User: A phenylalanine beside a tryptophan, on a helix of an NAD(P)-dependent oxidoreductase from Nocardioides, stands out at the site this 70-residue minibinder covers.

The target is: MRIGLLGATGGSGSALLSLALEAGHEVAVVARRPEAVTTTHPRLAVVAGDATDAAALAAGLEGTDVVVDLVGVSGLLAARRGTDVYSRSASALIEAAPAAGFRRVVLVTSGGVVDQPGDGWFYTHVLKRHFLEPTYRDMRLAESRLRESSLEWTFVRPGYLTGDRQRTDYRVAIDRPLDDDGSLSRWSLAHAILHRALPDDAAGHALAVAT

The starting binder is: MEPYEEIIREILRLLREVFPDISEEEVEEVLEEFKEGYEKMKEMGFTEEEIKEDLENVIKFLRRLLAQKQ

Here is the predicted structure of the unmutated complex.
């Protein structure tokens, strides 16, 4: 298939780019700094653009079957300050979709957008509230906008992104949180997107993913 | 002195390491929320051991974040 990819220069995005090309997919990347995408491949197109700019997305994602949105803040300090990038990117995709022709979006957010049983009380009601909620609020807004749109959406909600192990035995919970806290490598997130989120049976579902 | 106060003190120390830009006003707010949360969990019927374990899981989380900065 032809996969549109936002956030390709991040660790999960670069992993997904490699895995998708190896699997025989075409990939269209929209990146603010296209020169940071060092991969060269006959089935890869890289276009300059901001993920929050609907006109740039309409042009760069033309003819894609599905768009994977991996745009987000980098690092915990940036997450603490909050962001509007998730909701703005979701809105830009919704606006771009008629002209670009894609009907399907996979949005990566976080397990933190809902309360998780394994997080405990103090993490949930004190730590998350003080340090992570501004970003989780934007992620929830992005999900809400996609739910209200005509697009076929899948949400991927990874555990804490850490490590470099290339595991395929991660757990996936459909439309519910996982029972405990968990982590996920960026490579394993990319693998889960390719094998669990992109298939048609994931449309209309939220996938909690962790090892 | 209550054992949970030592755990909260360690949490605040770790918060300063994880978030170097944290203000003392934020630290004080977090401290008060931990104290209020402790009392709320007791009212909800949690045992002292359950509350301590919950607080220790916050320490584990913060230590994981610090390990990632290395």
């Amino acid at each position: 298939m032809r996969i549109g990819l936002l956030g390709a220069t991040g660790g999960s995005g670069s992993a997904l780019l490699s895995l998708a090309l190896e699997a025989g997919h075409e990939v269209a990347v929209v990146a603010r700094r296209p020169e940071a995408v060092t991969t060269t491949h006959p089935r890869l197109a890289v276009v300059a653009g901001d993920a929050t700019d609907a006109a740039a997305l309409a042009a760069g994602l033309e003819g894609t079957d599905v768009v994977v949105d991996l745009v987000g803040v980098s690092g915990l300090l940036a997450a603490r300050r909050g962001t509007d990038v998730y909701s703005r990117s979701a809105s830009a995709l919704i606006e771009a979709a008629p002209a670009a022709g894609f009907r399907r979006v996979v949005l990566v957010t976080s397990g933190g957008v809902v309360d998780q049983p394994g997080d405990g009380w103090f993490y949930t009601h004190v730590l998350k509230r003080h340090f992570l909620e501004p970003t989780y609020r934007d992620m929830r807004l992005a999900e809400s906008r996609l739910r209200e749109s005509s697009l076929e959406w899948t949400f991927v909600r990874p555990g804490y992104l850490t490590g470099d192990r290339q595991r395929t035995d991660y757990r996936v919970a459909i439309d519910r949180p996982l029972d405990d806290d968990g982590s996920l490598s960026r490579w394993s997130l990319a693998h889960a997107i390719l094998h669990r989120a992109l298939p048609d049976d994931a449309a209309g579902h939220a996938l909690a993913v962790a090892t | 002195m209550e054992p949970y106060e030592e755990i909260i003190r360690e949490i605040l120390r770790l918060l300063r390491e994880v978030f170097p830009d944290i203000s003392e006003e934020e630290v004080e707010e977090v401290l008060e929320e931990f104290k209020e949360g402790y009392e709320k969990m007791k009212e909800m019927g949690f045992t002292e051991e359950e509350i301590k374990e919950d607080l220790e899981n916050v320490i584990k989380f913060l230590r994981r974040l610090l390990a990632q900065k290395q």

How does the binder sit against that residue?

Expert: That is the target's F122, and the binder's second and third helices gather around it. Residues numbered above 70 all belong to the target. Every structure and every effect on binding here is a computer prediction, with nothing measured. Each candidate is compared with the parent, the best design so far.

User: The binder's I51, in helix 3, rests against F122. What does the mutation I51L do?

Expert: The candidate ranks about the same, so the parent stays. Leucine only grazes F122, which suggests that close contact from this position matters little.

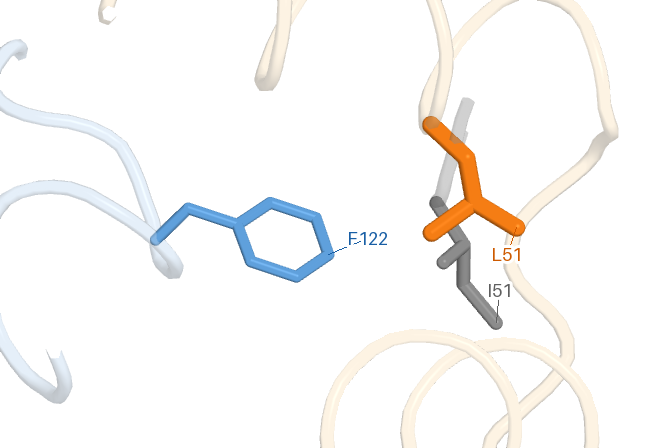
I51L beside the target's F122, with the old side chain gray, the new one orange and target residues blue. Only one of the repeated predictions is pictured each time, with dashes for its possible hydrogen bonds; the description keeps to bonds found in a majority of the models.

User: In helix 2, E33 touches the target's V126 and hydrogen-bonds to H130. What about E33R?

Expert: It ranks higher and becomes the parent. Arginine keeps the V126 contact, while the binder's E26 takes over the hydrogen bond to H130 and its F34 reaches L127. The benefit may come from helix 2 settling differently against the target.

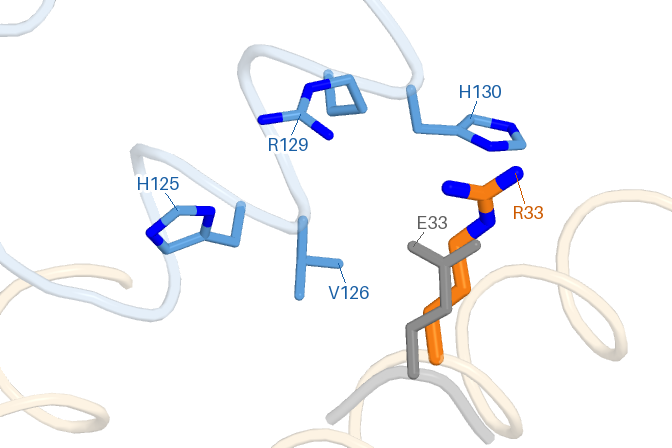
E33R with the target's H125, V126, R129 and H130.

User: Y38, also in helix 2, only brushes the target's F122. How does Y38V fare?

Expert: Its rank is essentially unchanged, and Y38 stays. Valine does sit against F122, but that ring already has several nonpolar neighbors, so another probably adds little.

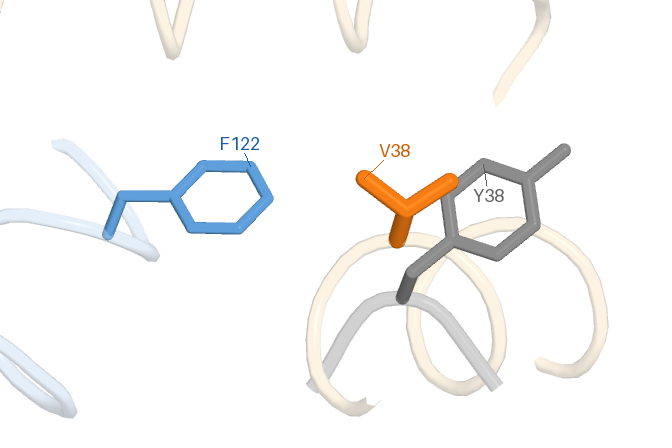
Y38V near the target's F122.

User: Farther along that helix, M41 lies against the target's W121 and F122. And M41I?

Expert: This candidate ties with the parent and is not kept. Isoleucine covers both rings, and the binder's V58 picks up Y123. Either hydrophobic side chain seems adequate here.

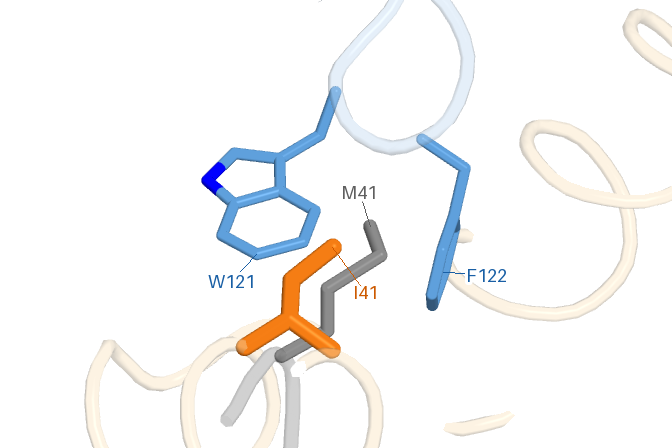
M41I with the target's W121 and F122.

User: L15 in helix 1 touches the target's F131, and F19 in the following loop meets L76, R80 and F131. What happens with L15V and F19L together?

Expert: The pair ranks level with the parent, which remains in place. Both smaller residues keep those partners, L19 adds L77, and the binder's V18 meets L76. Elsewhere, its F34 and V58 lose L127, and E26 loses some contact with H130. The gains and losses may offset each other.

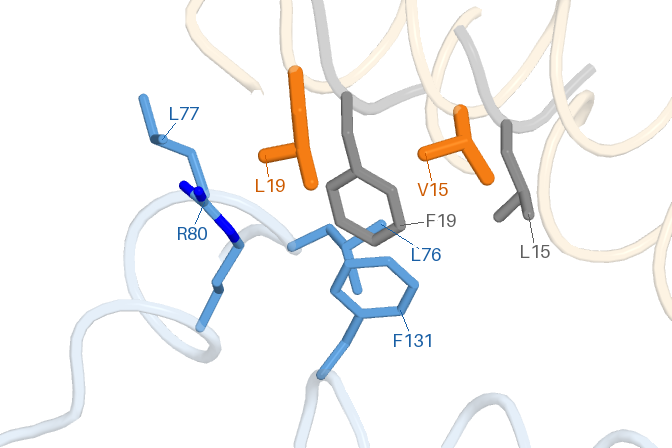
L15V and F19L with the target's L76, L77, R80 and F131.

User: I22 in the loop contacts the target's F131, while F34 in helix 2 lies across F122, V126 and L127. What comes of I22V with F34Y?

Expert: The combination ranks lower and is dropped. V22 still touches F131, but Y34 retains only F122. The binder's E26 also loses its hydrogen bond to H130, although F61 gains L132 and Y160. A hydroxyl may fit poorly among these nonpolar side chains, but this candidate cannot separate the two mutations.

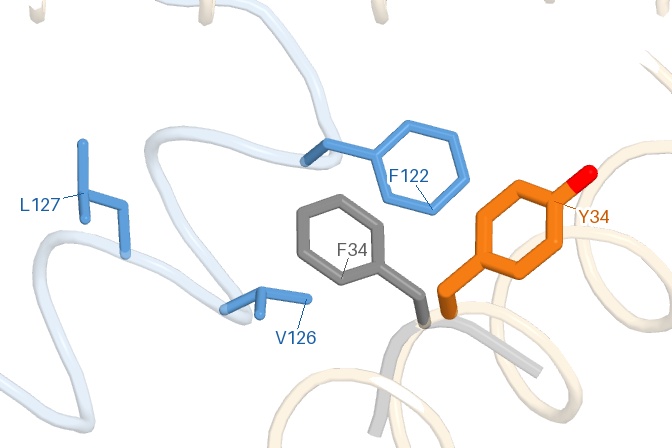
F34Y with the target's F122, V126 and L127.

User: E26 in helix 2 forms a salt bridge with the target's R80 and a hydrogen bond with H130. L62 in helix 3 touches L127. What about E26H with L62S?

Expert: That ranks far lower, and the parent stands. The prediction cannot place the binder reliably, so there are no new contacts to interpret. Histidine removes a negative charge facing R80, and serine replaces a hydrophobic contact with a small polar group. Either or both could be responsible.

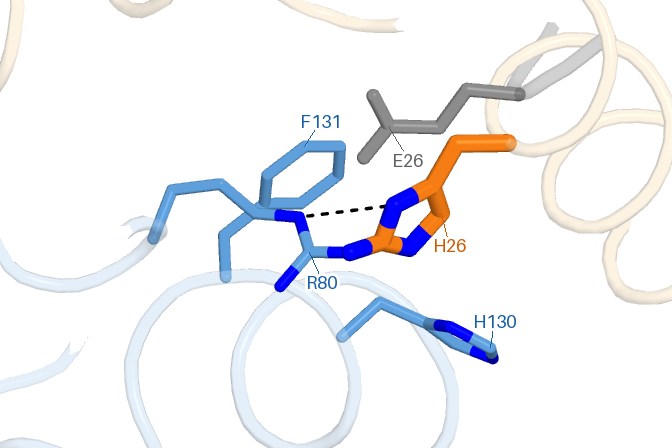
E26H with the target's R80, H130 and F131.

User: What does F34Y do alone, starting again from the phenylalanine against the target's F122, V126 and L127?

Expert: It ranks lower, so F34 stays. Tyrosine keeps F122 and V126, but both it and the binder's V58 lose L127, and new contacts along helix 3 do not compensate. Both tyrosine candidates suggest that this hydrophobic patch accommodates a hydroxyl poorly.

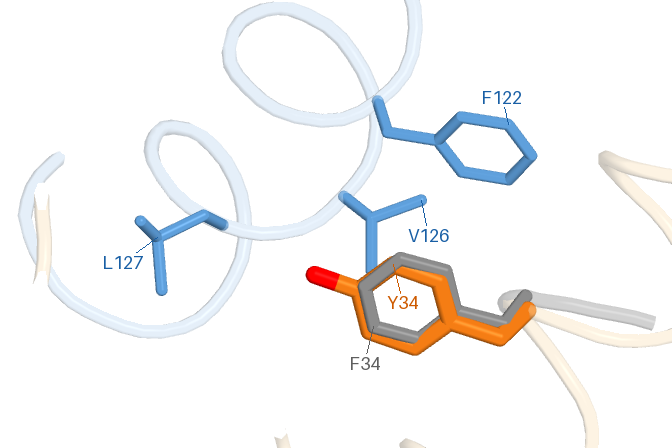
F34Y with the target's F122, V126 and L127.

User: And E26D, at the glutamate that links the target's R80 and H130?

Expert: The candidate ranks below the parent and is set aside. Aspartate preserves the R80 salt bridge but loses H130, and the binder's F34 slips off L127. Charge alone appears insufficient: with one less methylene, the side chain probably cannot span both partners.

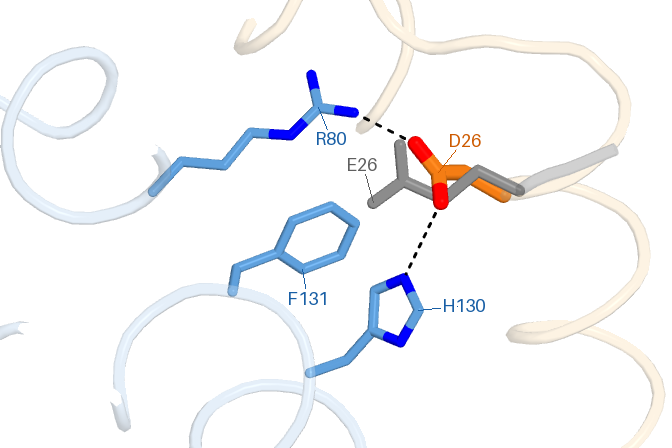
E26D with the target's R80, H130 and F131.

User: The loop's F19 touches the target's L76, R80 and F131. How does F19V compare?

Expert: There is no real change in rank, and F19 is retained. Valine gives up F131, while the binder's V18 gains L76 and E26 fits more closely against R80. Together with the leucine variant, this suggests that position 19 does not need a ring.

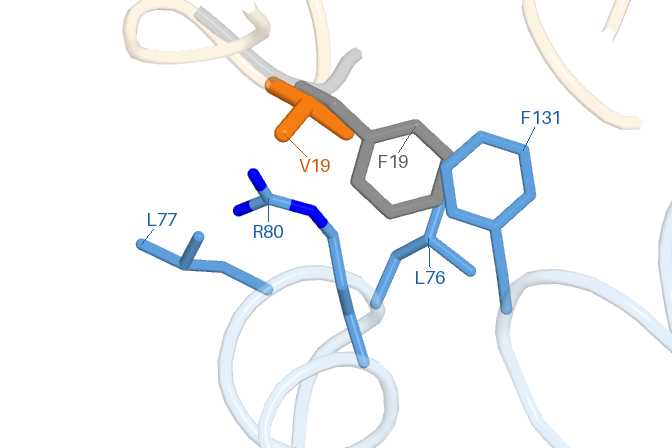
F19V with the target's L76, L77, R80 and F131.

User: E29 in helix 2 leans on the target's H130. What does E29H do?

Expert: It ranks alongside the parent without replacing it. Histidine makes the same contact, so the negative charge here seems dispensable.

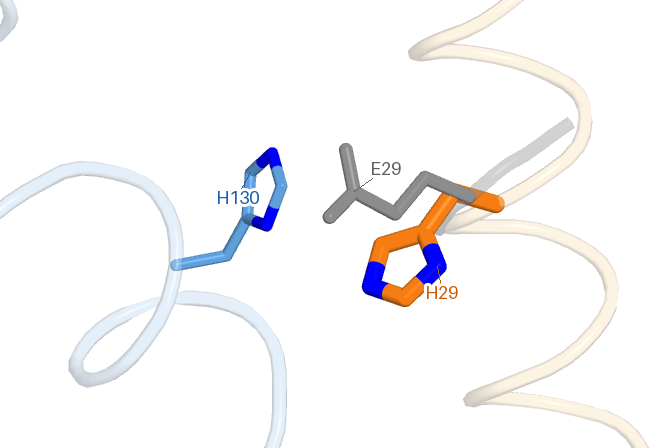
E29H beside the target's H130.

User: In helix 3, F61 sits against the target's Y123 and L127. What about F61H?

Expert: This one ranks higher and is carried forward. Histidine keeps Y123, leaves L127, and hydrogen-bonds to Y160 and the backbone of D119. The binder's N57 also bonds to the backbone of G118 and D119. A ring with nitrogens probably suits these polar loops better than phenylalanine does, enough to outweigh E26 and V30 losing touch with the target's H130.

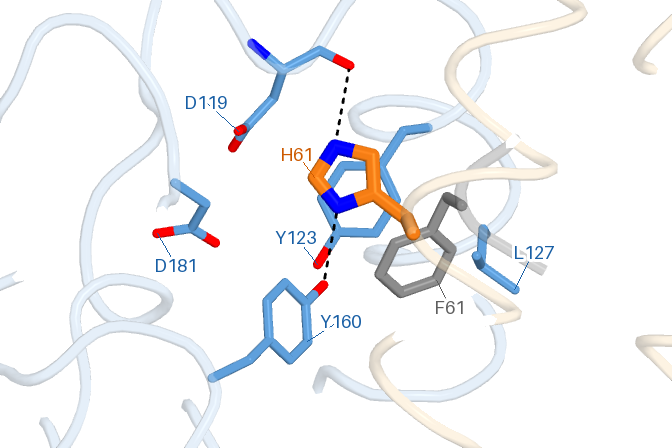
F61H with the target's D119, Y123, L127, Y160 and D181.

User: D54, also in helix 3, nestles against the target's G120, W121 and F122, hydrogen-bonding to the backbone of the last two. How does D54S fare?

Expert: It ranks lower, so aspartate stays. Serine keeps those hydrogen bonds but fits snugly only against F122, and the binder's H61 loses D119. Backbone NH groups at the start of a helix favor a negative charge, so a small neutral hydroxyl is probably a weaker cap for this target helix.

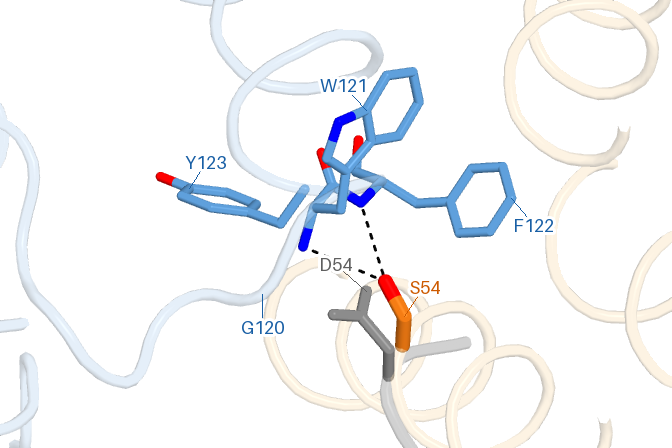
D54S with the target's G120, W121, F122 and Y123.

User: V30 in helix 2 touches the target's F131. And V30D?

Expert: A lower rank leaves the parent in place. Aspartate still touches F131 and forms a salt bridge with R80, but the binder's D21 loses its own bridge to R80, and I22 loses F131. The binder's R33 also ends up near R80, positive against positive. The new charge seems to displace an existing pairing while putting a carboxylate against a hydrophobic ring.

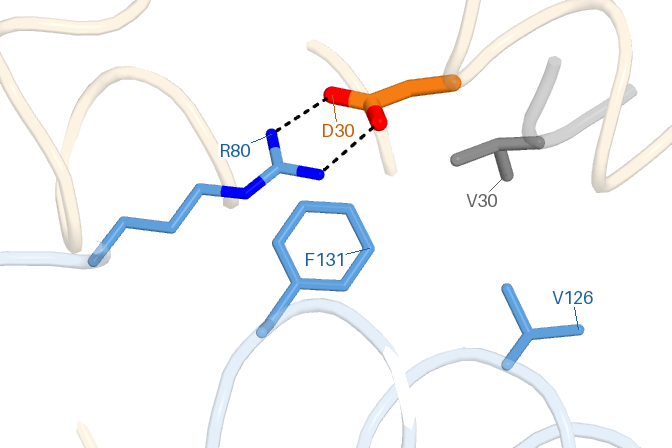
V30D with the target's R80, V126 and F131.

User: Near the end of helix 3, Q68 touches the target's Y160 and L161, hydrogen-bonds to the L161 backbone, and bonds to R186 through its own backbone. What does Q68E change?

Expert: The two rank about equally, and glutamine stays. Glutamate reproduces those contacts, while the binder's F19 loses L132. No salt bridge to R186 appears, which may be why the charge brings no benefit.

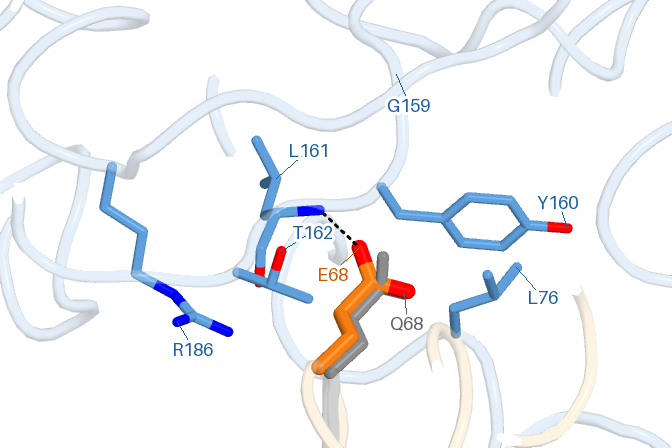
Q68E with the target's Y160, L161, T162 and R186.

User: I22 in the loop rests on the target's F131, and K69 in helix 3 just skims L77. What about I22V with K69M?

Expert: The pair ranks higher and becomes the parent. V22 keeps F131, and M69 settles against L76. The binder's E26 regains its hydrogen bond to H130, and V30 reaches V126. Methionine plausibly suits a leucine surface better than lysine does, but neither mutation appears alone, so the credit stays with the pair.

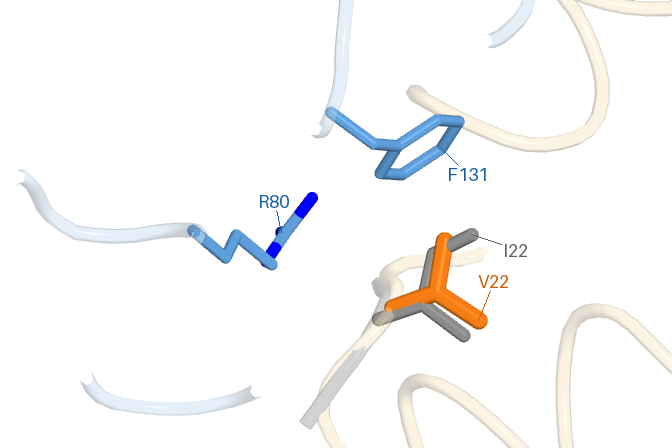
I22V with the target's R80 and F131.

User: Which design is best overall?

Expert: That last candidate, which carries I22V, E33R, F61H and K69M. It ranks far higher than the start, and its interface is predicted with confidence.

Its sequence is: MEPYEEIIREILRLLREVFPDVSEEEVEEVLERFKEGYEKMKEMGFTEEEIKEDLENVIKHLRRLLAQMQ

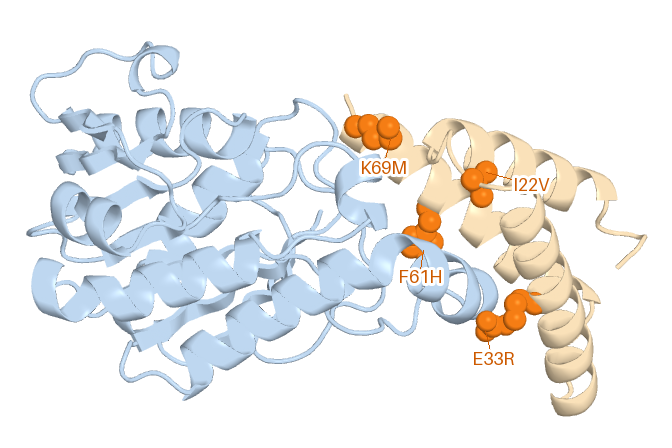
The whole final complex, with the target pale blue, the binder pale orange and the side chains that differ from the start as orange spheres.

User: What does this target want from a binder?

Expert: The predictions favor a hydrophobic center with well-placed polar groups around it. The binder's F34, M41, L55, V58 and L62 cover the target's W121, F122, V126 and L127, with phenylalanine preferred to tyrosine at 34. Nonpolar residues at binder positions 15, 19, 22, 30, 65 and 69 cover the target's L76, F131 and L132. There is some freedom of shape at 15 and 19, as there is at 38, 41 and 51.

Among the binder's polar positions, the predictions favor aspartate at 54 for the backbone of the target's W121 and F122, and histidine at 61 for D119 and Y160. They also favor glutamate at 26, long enough to join R80 and H130, and arginine at 33, which in the final model bonds to the H125 backbone. Charge seems to matter little at binder positions 29 and 68.

They argue against a hydroxyl on the ring at 34, an acid at 30, a shorter side chain at 26 or 54, and the pairing of histidine at 26 with serine at 62.